# Fitting a helical minibinder to a HEPN domain protein

A tyrosine stands midway along the binding site of this target, a RiboL-PSP-HEPN domain-containing protein from Alphaproteobacteria. It belongs to a largely helical surface with hydrophobic side chains along its length and arginines at one end.

Target sequence: MVEVTLNQLPVHSALTMGKAETLTEFLNSCAAQVDNYIANEAIKAFVLTFDGMFERQLRRWSIEHHVREEDWKKLIKKCINIGSHRLAENKIDDVLIEMHDVANVVRHGDGPSCKKLRTHAPHLWGNPPFDCYDLVPGNVPVSDEIRIQSNDLRRYARAIFRFWGHMDTLPDAALDCSY

Starting binder: DDDDDDDDDDGKFEIIIFLFQFVRNMGNNLLKKFVKIAKEKNDENNLNKLYKGYKDFIKVIKDMFKIILDIIYIIFS

Structure prediction before any mutation:
Amino acid sequence: MVEVTLNQLPVHSALTMGKAETLTEFLNSCAAQVDNYIANEAIKAFVLTFDGMFERQLRRWSIEHHVREEDWKKLIKKCINIGSHRLAENKIDDVLIEMHDVANVVRHGDGPSCKKLRTHAPHLWGNPPFDCYDLVPGNVPVSDEIRIQSNDLRRYARAIFRFWGHMDTLPDAALDCSY
Amino acid sequence: DDDDDDDDDDGKFEIIIFLFQFVRNMGNNLLKKFVKIAKEKNDENNLNKLYKGYKDFIKVIKDMFKIILDIIYIIFS
């Protein structure tokens, strides 16, 4: 179901390289850049939704297991300590932390979260396709240069699924904790 | 238990796709207005002026998306 919806994300339009020489070429370039910007922003909306969904699930699980913590990063660490050391061994928590940091960058722009994310997940600023460029040169915030790919979204979704696969197999959780 | 996908998560992603199609349509309409103004005022020799107009246009689009992402965050988190 999520995979079908991911396949419906807007895709990039081809962008002609170089300066436009005619009004028609200029307008086609503008339309392609708008399409590409919208596609990049749609992926950001998906990350925000994945992060919010996971946090809601995590906080519900934490109440059921008597974990109290307001800070997200402390919360996931406490839950992992109770749940399964295999999450850390499989680096699932690293992927979920990356997802959360991406969501923070999307929400807040440049800042400490962006600086940390560029260090820990440089591939998000790697070699993105030529998709959006300022036809009139100007400053672009580093956070606006993030490029989240559909495969990153799939990786985040799989990490969420795998996280709950490990956490819900705990004897207490499997027997009766929900509900 | 398993599931707690019981919130309408597919509906949330479908709403996101709908919102982005809506803003794309609005962006296309604004681009058509920009085209009309450019044709009334310029020939091909005025492309440098059109780059400035495009920068202002894309800023409007970016501002609209900042609002949309804030709304998505509020509703879905």
């Amino acid at each position: 179901m999520v995979e079908v919806t991911l396949n419906q994300l807007p895709v990039h339009s081809a962008l002609t390289m170089g300066k436009a020489e005619t009004l028609t070429e200029f307008l086609n370039s503008c339309a392609a850049q708008v399409d590409n910007y919208i596609a990049n922003e749609a992926i950001k909306a998906f990350v925000l939704t994945f992060d919010g969904m996971f946090e809601r699930q995590l906080r519900r699980w934490s109440i059921e297991h008597h974990v109290r913590e307001e800070d997200w990063k402390k919360l996931i660490k406490k839950c992992i300590n109770i749940g399964s050391h295999r999450l850390a061994e499989n680096k699932i928590d690293d992927v979920l932390i990356e997802m959360h940091d991406v969501a923070n960058v999307v929400r807040h722009g440049d800042g400490p979260s962006c600086k940390k994310l560029r260090t820990h997940a440089p591939h998000l600023w790697g070699n993105p396709p030529f998709d959006c460029y300022d036809l009139v040169p100007g400053n672009v915030p580093v956070s606006d240069e993030i490029r989240i790919q559909s495969n990153d979204l799939r990786r985040y979704a799989r990490a969420i699924f795998r996280f709950w696969g490990h956490m819900d197999t705990l004897p207490d959780a499997a027997l009766d904790c929900s509900y | 238990d398993d599931d707690d996908d019981d919130d309408d998560d597919d509906g949330k992603f479908e709403i996101i796709i709908f919102l982005f199609q809506f803003v794309r349509n609005m962006g296309n309409n604004l681009l058509k207005k920009f085209v009309k103004i450019a044709k009334e005022k310029n020939d091909e020799n005025n492309l440098n002026k059109l780059y400035k107009g495009y920068k202002d246009f894309i800023k409007v689009i970016k501002d609209m998306f900042k609002i949309i992402l804030d709304i998505i965050y509020i509703i879905f988190s």

That tyrosine is the target's Tyr37. The binder, 77 residues long, lays two helices across the site. All structures and binding changes here are computational predictions, not observations. Each candidate is made from, and compared with, the parent sequence, meaning the best design so far.

## The two helices and the acidic N-terminus

Once I16L is adopted, the binder is predicted to bind the target as before. In the first helix, Ile16 rests against the target's Ala45, Phe46 and Thr49, and leucine keeps the latter two. The spot seems to accept either shape of aliphatic side chain. The parent sequence stays.

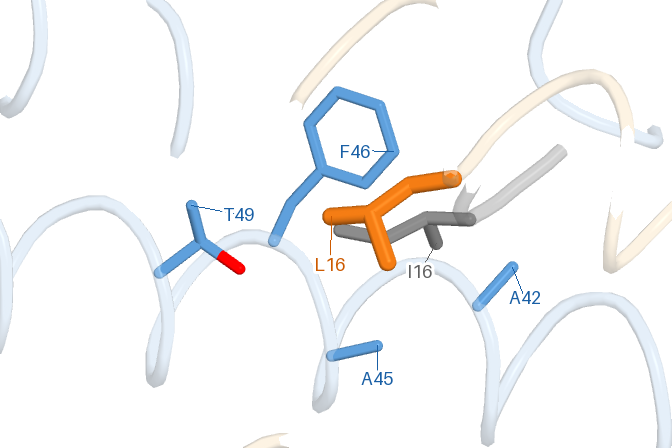
I16L beside the target's Ala45, Phe46 and Thr49, with the old side chain gray, the new one orange and target residues blue. In every panel, a dashed line is a polar contact in that particular model; the text follows the consensus of the predictions, so the two can differ.

Here's what R24W, Y51W and K62V do to this binder: they sharply lower predicted affinity. In the parent sequence, first-helix Arg24 forms a salt bridge with the target's Asp35, while second-helix Tyr51 and Lys62 lie against target Phe26 and Tyr37, respectively. The candidate has no reliable placement and is dropped. Lost charge pairing or added bulk could be responsible, but the effects cannot be separated.

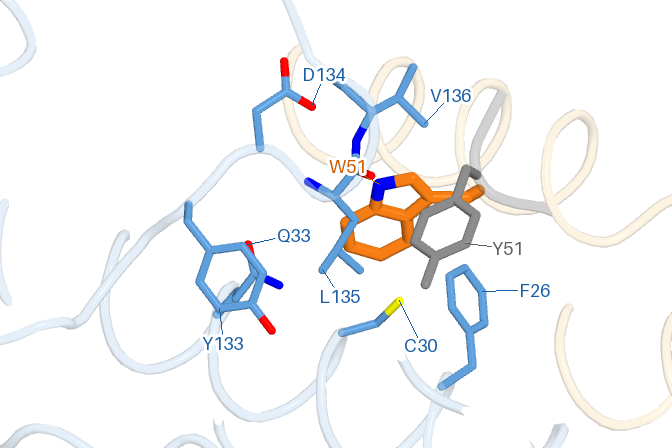
Y51W near the target's Phe26 and Leu135, with the variant laid onto the earlier design's pose.

In the event of D4Y, K62R and Y73R, affinity will probably decrease. The binder's Asp4 has no lasting partner and Lys62 leans on target Tyr37. Tyr73, late in the second helix, both hydrogen-bonds to and lies against target Arg107. An arginine there would face a like charge, a plausible cost, though the new binding geometry is too uncertain to confirm it. None of these mutations is kept.

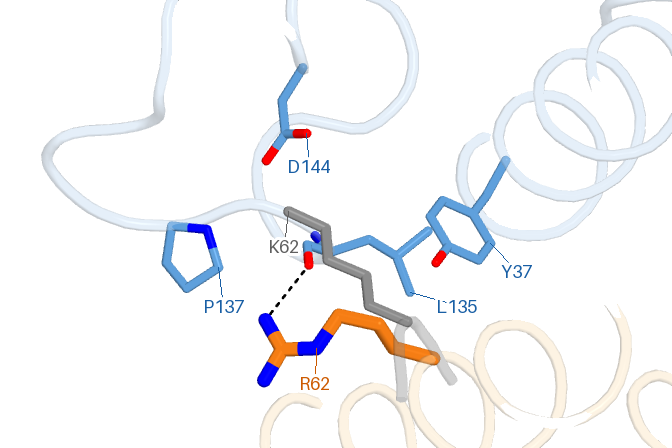
K62R near the target's Tyr37 and Leu135.

With D10L adopted, the modelled binder holds the target about as tightly as before. Asp10, early in the first helix, touches the target's Met1, and so does leucine. Making this peripheral contact hydrophobic apparently earns nothing, so aspartate stays.

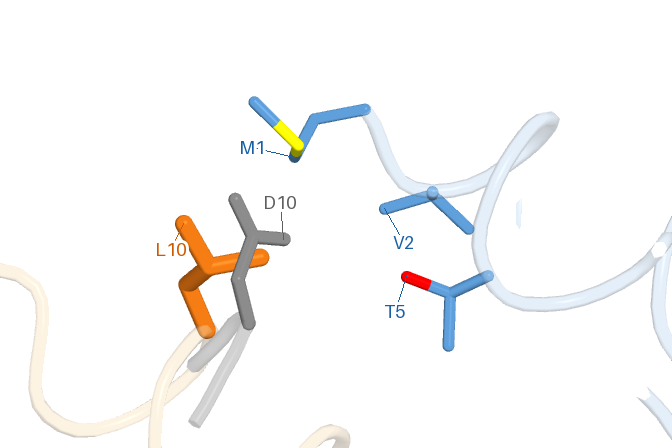
D10L beside the target's Met1, Val2 and Thr5.

## The turn and the second helix

What D4S and K39W do is lower the computed affinity. The binder's Asp4 makes no consistent contact, and Lys39, near the end of the first helix, only grazes target Leu23. These sparse contacts do not explain the loss, and the candidate cannot be placed with confidence. It is set aside.

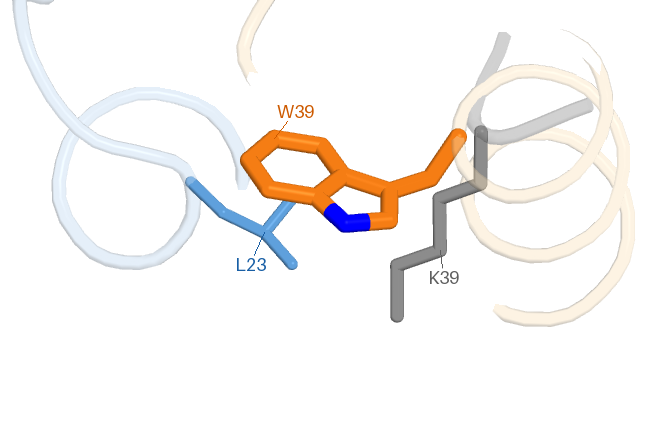
K39W near the target's Leu23.

Given E44H, affinity will probably stay put. Glu44, in the turn between the binder's helices, just brushes target Leu23, and histidine finds no regular partner. The position seems to contribute little directly, and the parent sequence is unchanged.

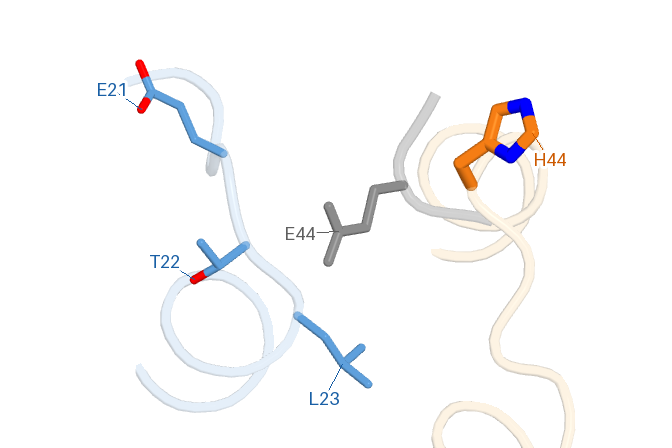
E44H near the target's Glu21, Thr22 and Leu23.

Once D1N, L69F and S77V are in place, predicted binding is much as before. Second-helix Leu69 sits against the target's Lys44, Ala45 and Leu48; phenylalanine keeps these and also reaches Glu41. The binder's terminal residues make little or no contact in either form. Elsewhere, its Tyr73 loses the hydrogen bond to target Arg107, so gains and losses may cancel. The mutations are not retained.

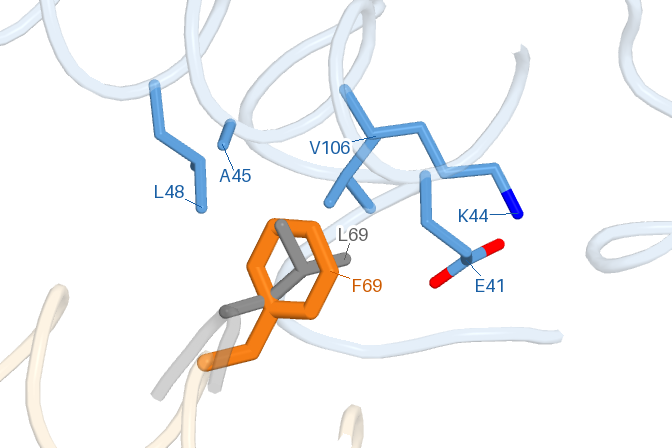
L69F among the target's Glu41, Lys44, Ala45 and Leu48.

The effect of E44L with L50E is a steep fall in predicted affinity. The binder's Glu44 is marginal to the interface, but Leu50, in the second helix, lies on target Phe26. No dependable bound arrangement emerges. Since position 44 tolerates histidine, the likelier culprit is the glutamate, a charge that is costly to bury beside an aromatic ring. Both mutations are discarded.

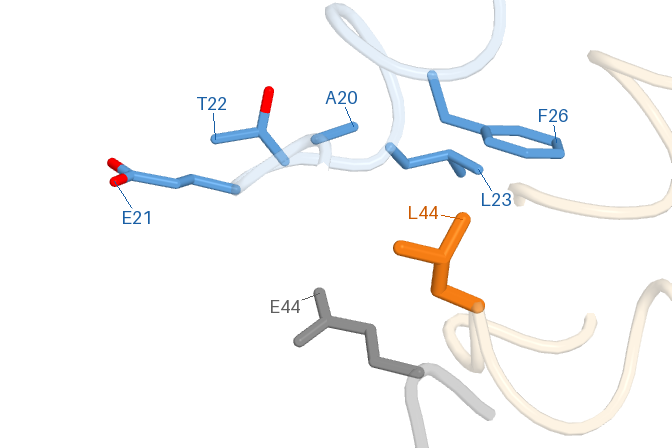
E44L near the target's Glu21, Leu23 and Phe26.

## The ends of the helices

In the event of F13L and E44K, affinity will probably increase. First-helix Phe13 spreads over the target's Val2, Thr5, Phe46, Thr49 and Phe50, whereas leucine touches just Val2 and Phe46. Lys44, in the turn, has no steady partner. New contacts appear farther off: binder Leu31 meets target Val34, Lys39 meets Leu27, and Ile72 meets Ala45. A smaller side chain may let the helices settle differently, though the charge reversal could also matter. Both mutations enter the parent sequence.

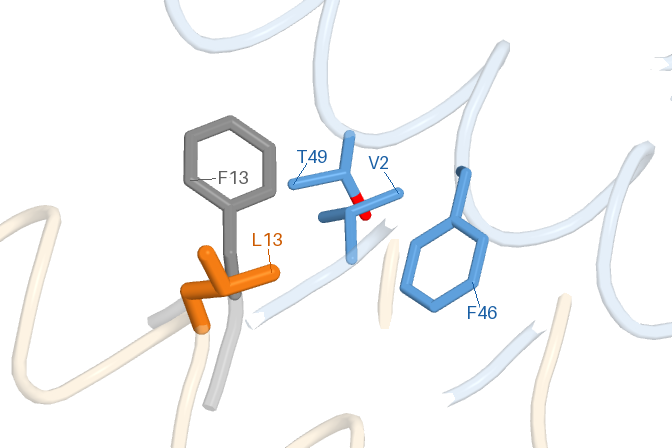
F13L beside the target's Val2, Phe46 and Thr49, with the old binder laid onto the new pose.

Once D5L, E14R and Y51P are adopted, the binder is expected to bind far more loosely. In the first helix, Asp5 skims target Arg60 and Glu14 touches Met1. The binder's Tyr51 contacts target Phe26 and Leu135 and hydrogen-bonds to the backbone of Ala20. Proline can make no such bond and tends to break helices, making it the natural suspect, although the candidate has no trustworthy pose to inspect. It is dropped.

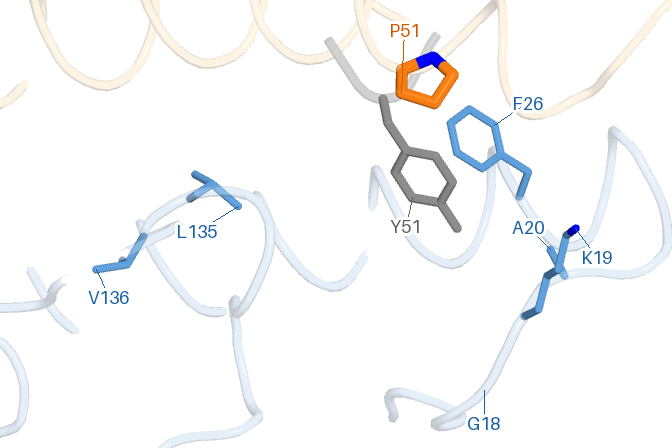
Y51P near the target's Ala20, Phe26 and Leu135.

Here's what F76L does: it raises predicted affinity. At the end of the second helix, Phe76 covers the target's Thr49, Gly52, Met53 and Arg56. Leucine settles on Leu48 and Thr49, and binder Leu69 picks up target Lys44. A compact hydrophobic side chain probably fits this stretch of helix more comfortably than a rigid ring, despite touching less of it. F76L is carried forward.

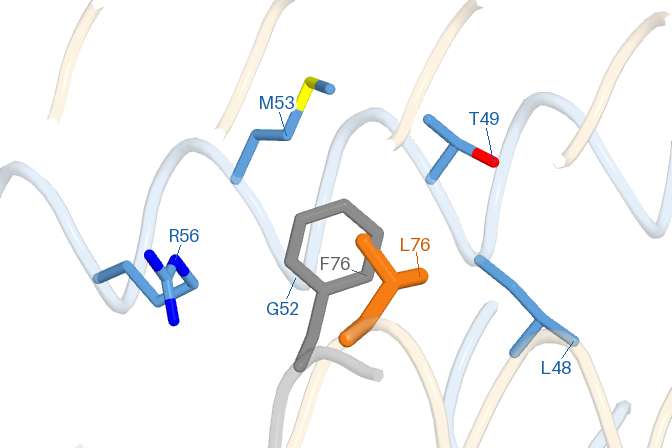
F76L against the target's Leu48, Thr49, Gly52, Met53 and Arg56.

With I72V, affinity will probably decrease. One turn earlier in the same helix, Ile72 contacts the target's Ala45, while valine contacts Leu48 instead. Alanine protrudes very little, so the longer isoleucine may be needed to fill the space above it. Isoleucine stays.

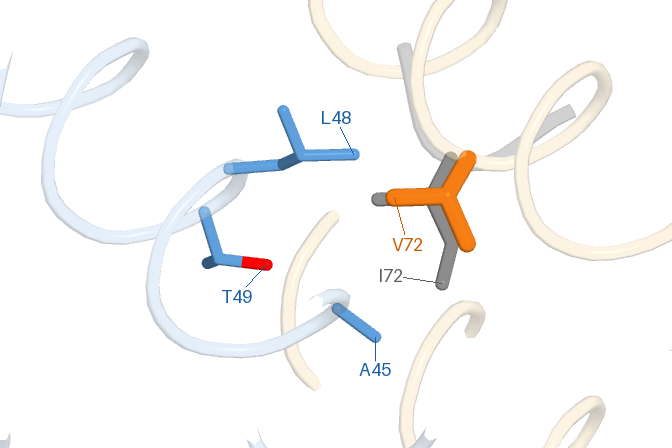
I72V beside the target's Ala45, Leu48 and Thr49.

## The central helical surface and its arginine edge

Once D10P, F20I and V35I are introduced into the first helix, the binder is predicted to bind more tightly. Phe20 lies over the target's Ile38, Glu41, Ala42 and Ala45; isoleucine shifts to Ala42, Ala45 and Phe46. Ile35 keeps valine's contact with target Leu27, and position 10 has no stable partner before or after.

Near the binder's N-terminus, Asp6 and Asp9 now engage target Arg60, although Asp8 loses its salt bridge to Arg56, and farther along Tyr51 loses its bond to Ala20. Proline may reposition the acidic segment and isoleucine may improve the central fit, but no mutation can be credited alone. All three join the parent sequence.

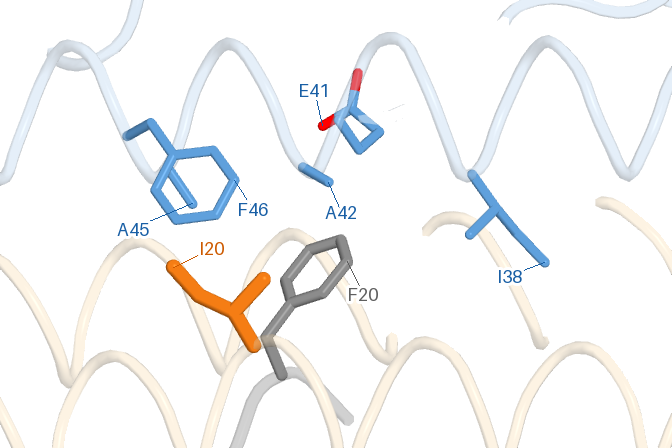
F20I among the target's Ile38, Glu41, Ala42, Ala45 and Phe46.

Together, D5M and L76H greatly lower the computed affinity. The binder's Asp5 lies at the fringe of target Arg56 and Arg60, and methionine only skirts Arg60. Leu76, which now rests on target Thr49, Gly52 and Met53, becomes a histidine that gives up Met53 and hydrogen-bonds to Arg56. Binder Asp6 and Asp9 lose their salt bridges to Arg60. The new hydrogen bond seems poor compensation for weaker charge pairing and a more polar residue at 76. Neither mutation is kept.

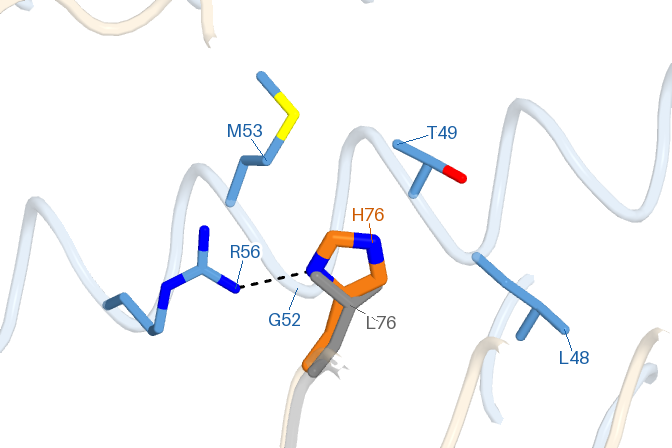
L76H beside the target's Thr49, Gly52, Met53 and Arg56.

In the event of F65V, affinity will probably drop steeply. Phe65, in the middle of the second helix, presses against the target's Ile38 and Glu41. With valine, the binder no longer docks convincingly. The short side chain presumably leaves a gap at the heart of the interface, and it also suits helices less well. Phenylalanine stays.

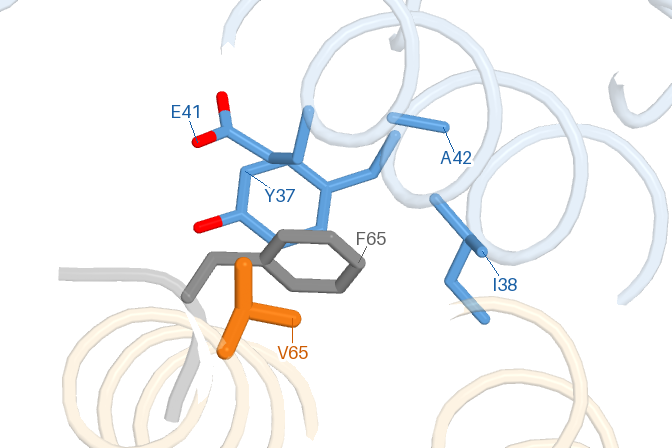
F65V near the target's Tyr37, Ile38, Glu41 and Ala42.

With L31W and Y51L adopted, the modelled binder binds much more loosely. First-helix Leu31 meets the target's Ala31 and Val34, and tryptophan adds Cys30. Leucine at binder position 51 keeps target Phe26 but loses Leu135, while binder Asp6 and Arg24 lose packing against Arg60 and Ala42, respectively. The tryptophan may wedge the helices away from the target, or the tyrosine's reach may be missed. The candidate is dropped.

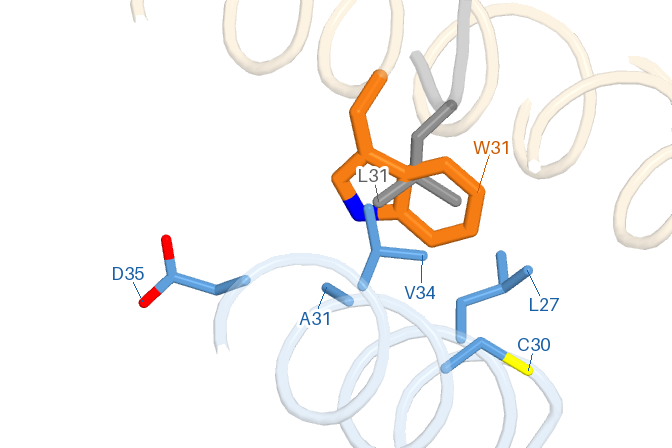
L31W beside the target's Cys30, Ala31 and Val34.

## The whole interface

The best design carries D10P, F13L, F20I, V35I, E44K and F76L. It is predicted to bind far better than the starting binder, with a confidently modelled interface.

Final binder: DDDDDDDDDPGKLEIIIFLIQFVRNMGNNLLKKFIKIAKEKNDKNNLNKLYKGYKDFIKVIKDMFKIILDIIYIILS

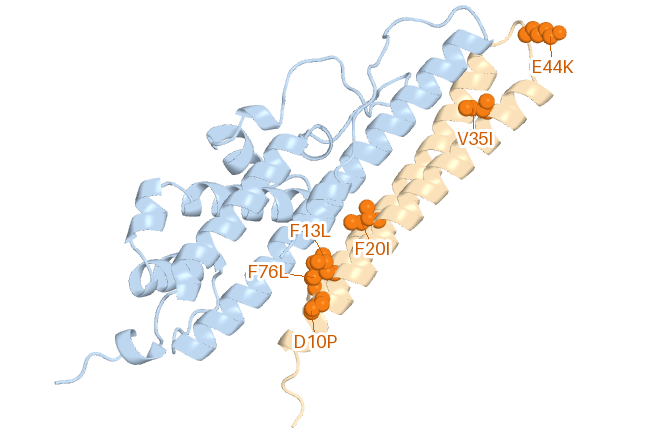
The final complex, with the target pale blue, the binder pale orange and side chains that differ from the start shown as orange spheres.

The predictions favor a hydrophobic face sized to the target's helices. Over the stretch from target Ala42 to Met53, they favor medium aliphatic side chains: Leu76 and Ile72 on direct evidence, and Leu13 and Ile20 as parts of combined changes. Smaller is not always better, since valine fares worse at 72 and far worse at 65, where phenylalanine covers target Ile38 and Glu41.

Around the target's Phe26, Leu27, Val34 and Leu135, the favored design keeps Leu31, Ile35, Leu50 and Tyr51, with Tyr54 hydrogen-bonding to target Gln33. Every candidate that replaces Tyr51 fares far worse, though always with other mutations present. Binder Ile61 and Lys62 flank the target's Tyr37.

At the basic edge, the predictions favor aspartates at binder positions 6 and 9 facing target Arg56 and Arg60, and Tyr73 against Arg107. Positions 10, 16 and 44 tolerate some variation. The changes to avoid, most inferred from combined mutations, are a charge against target Phe26, a positive residue facing Arg107, proline within the second helix, tryptophan at 24, 31 or 51, and a polar residue at 76.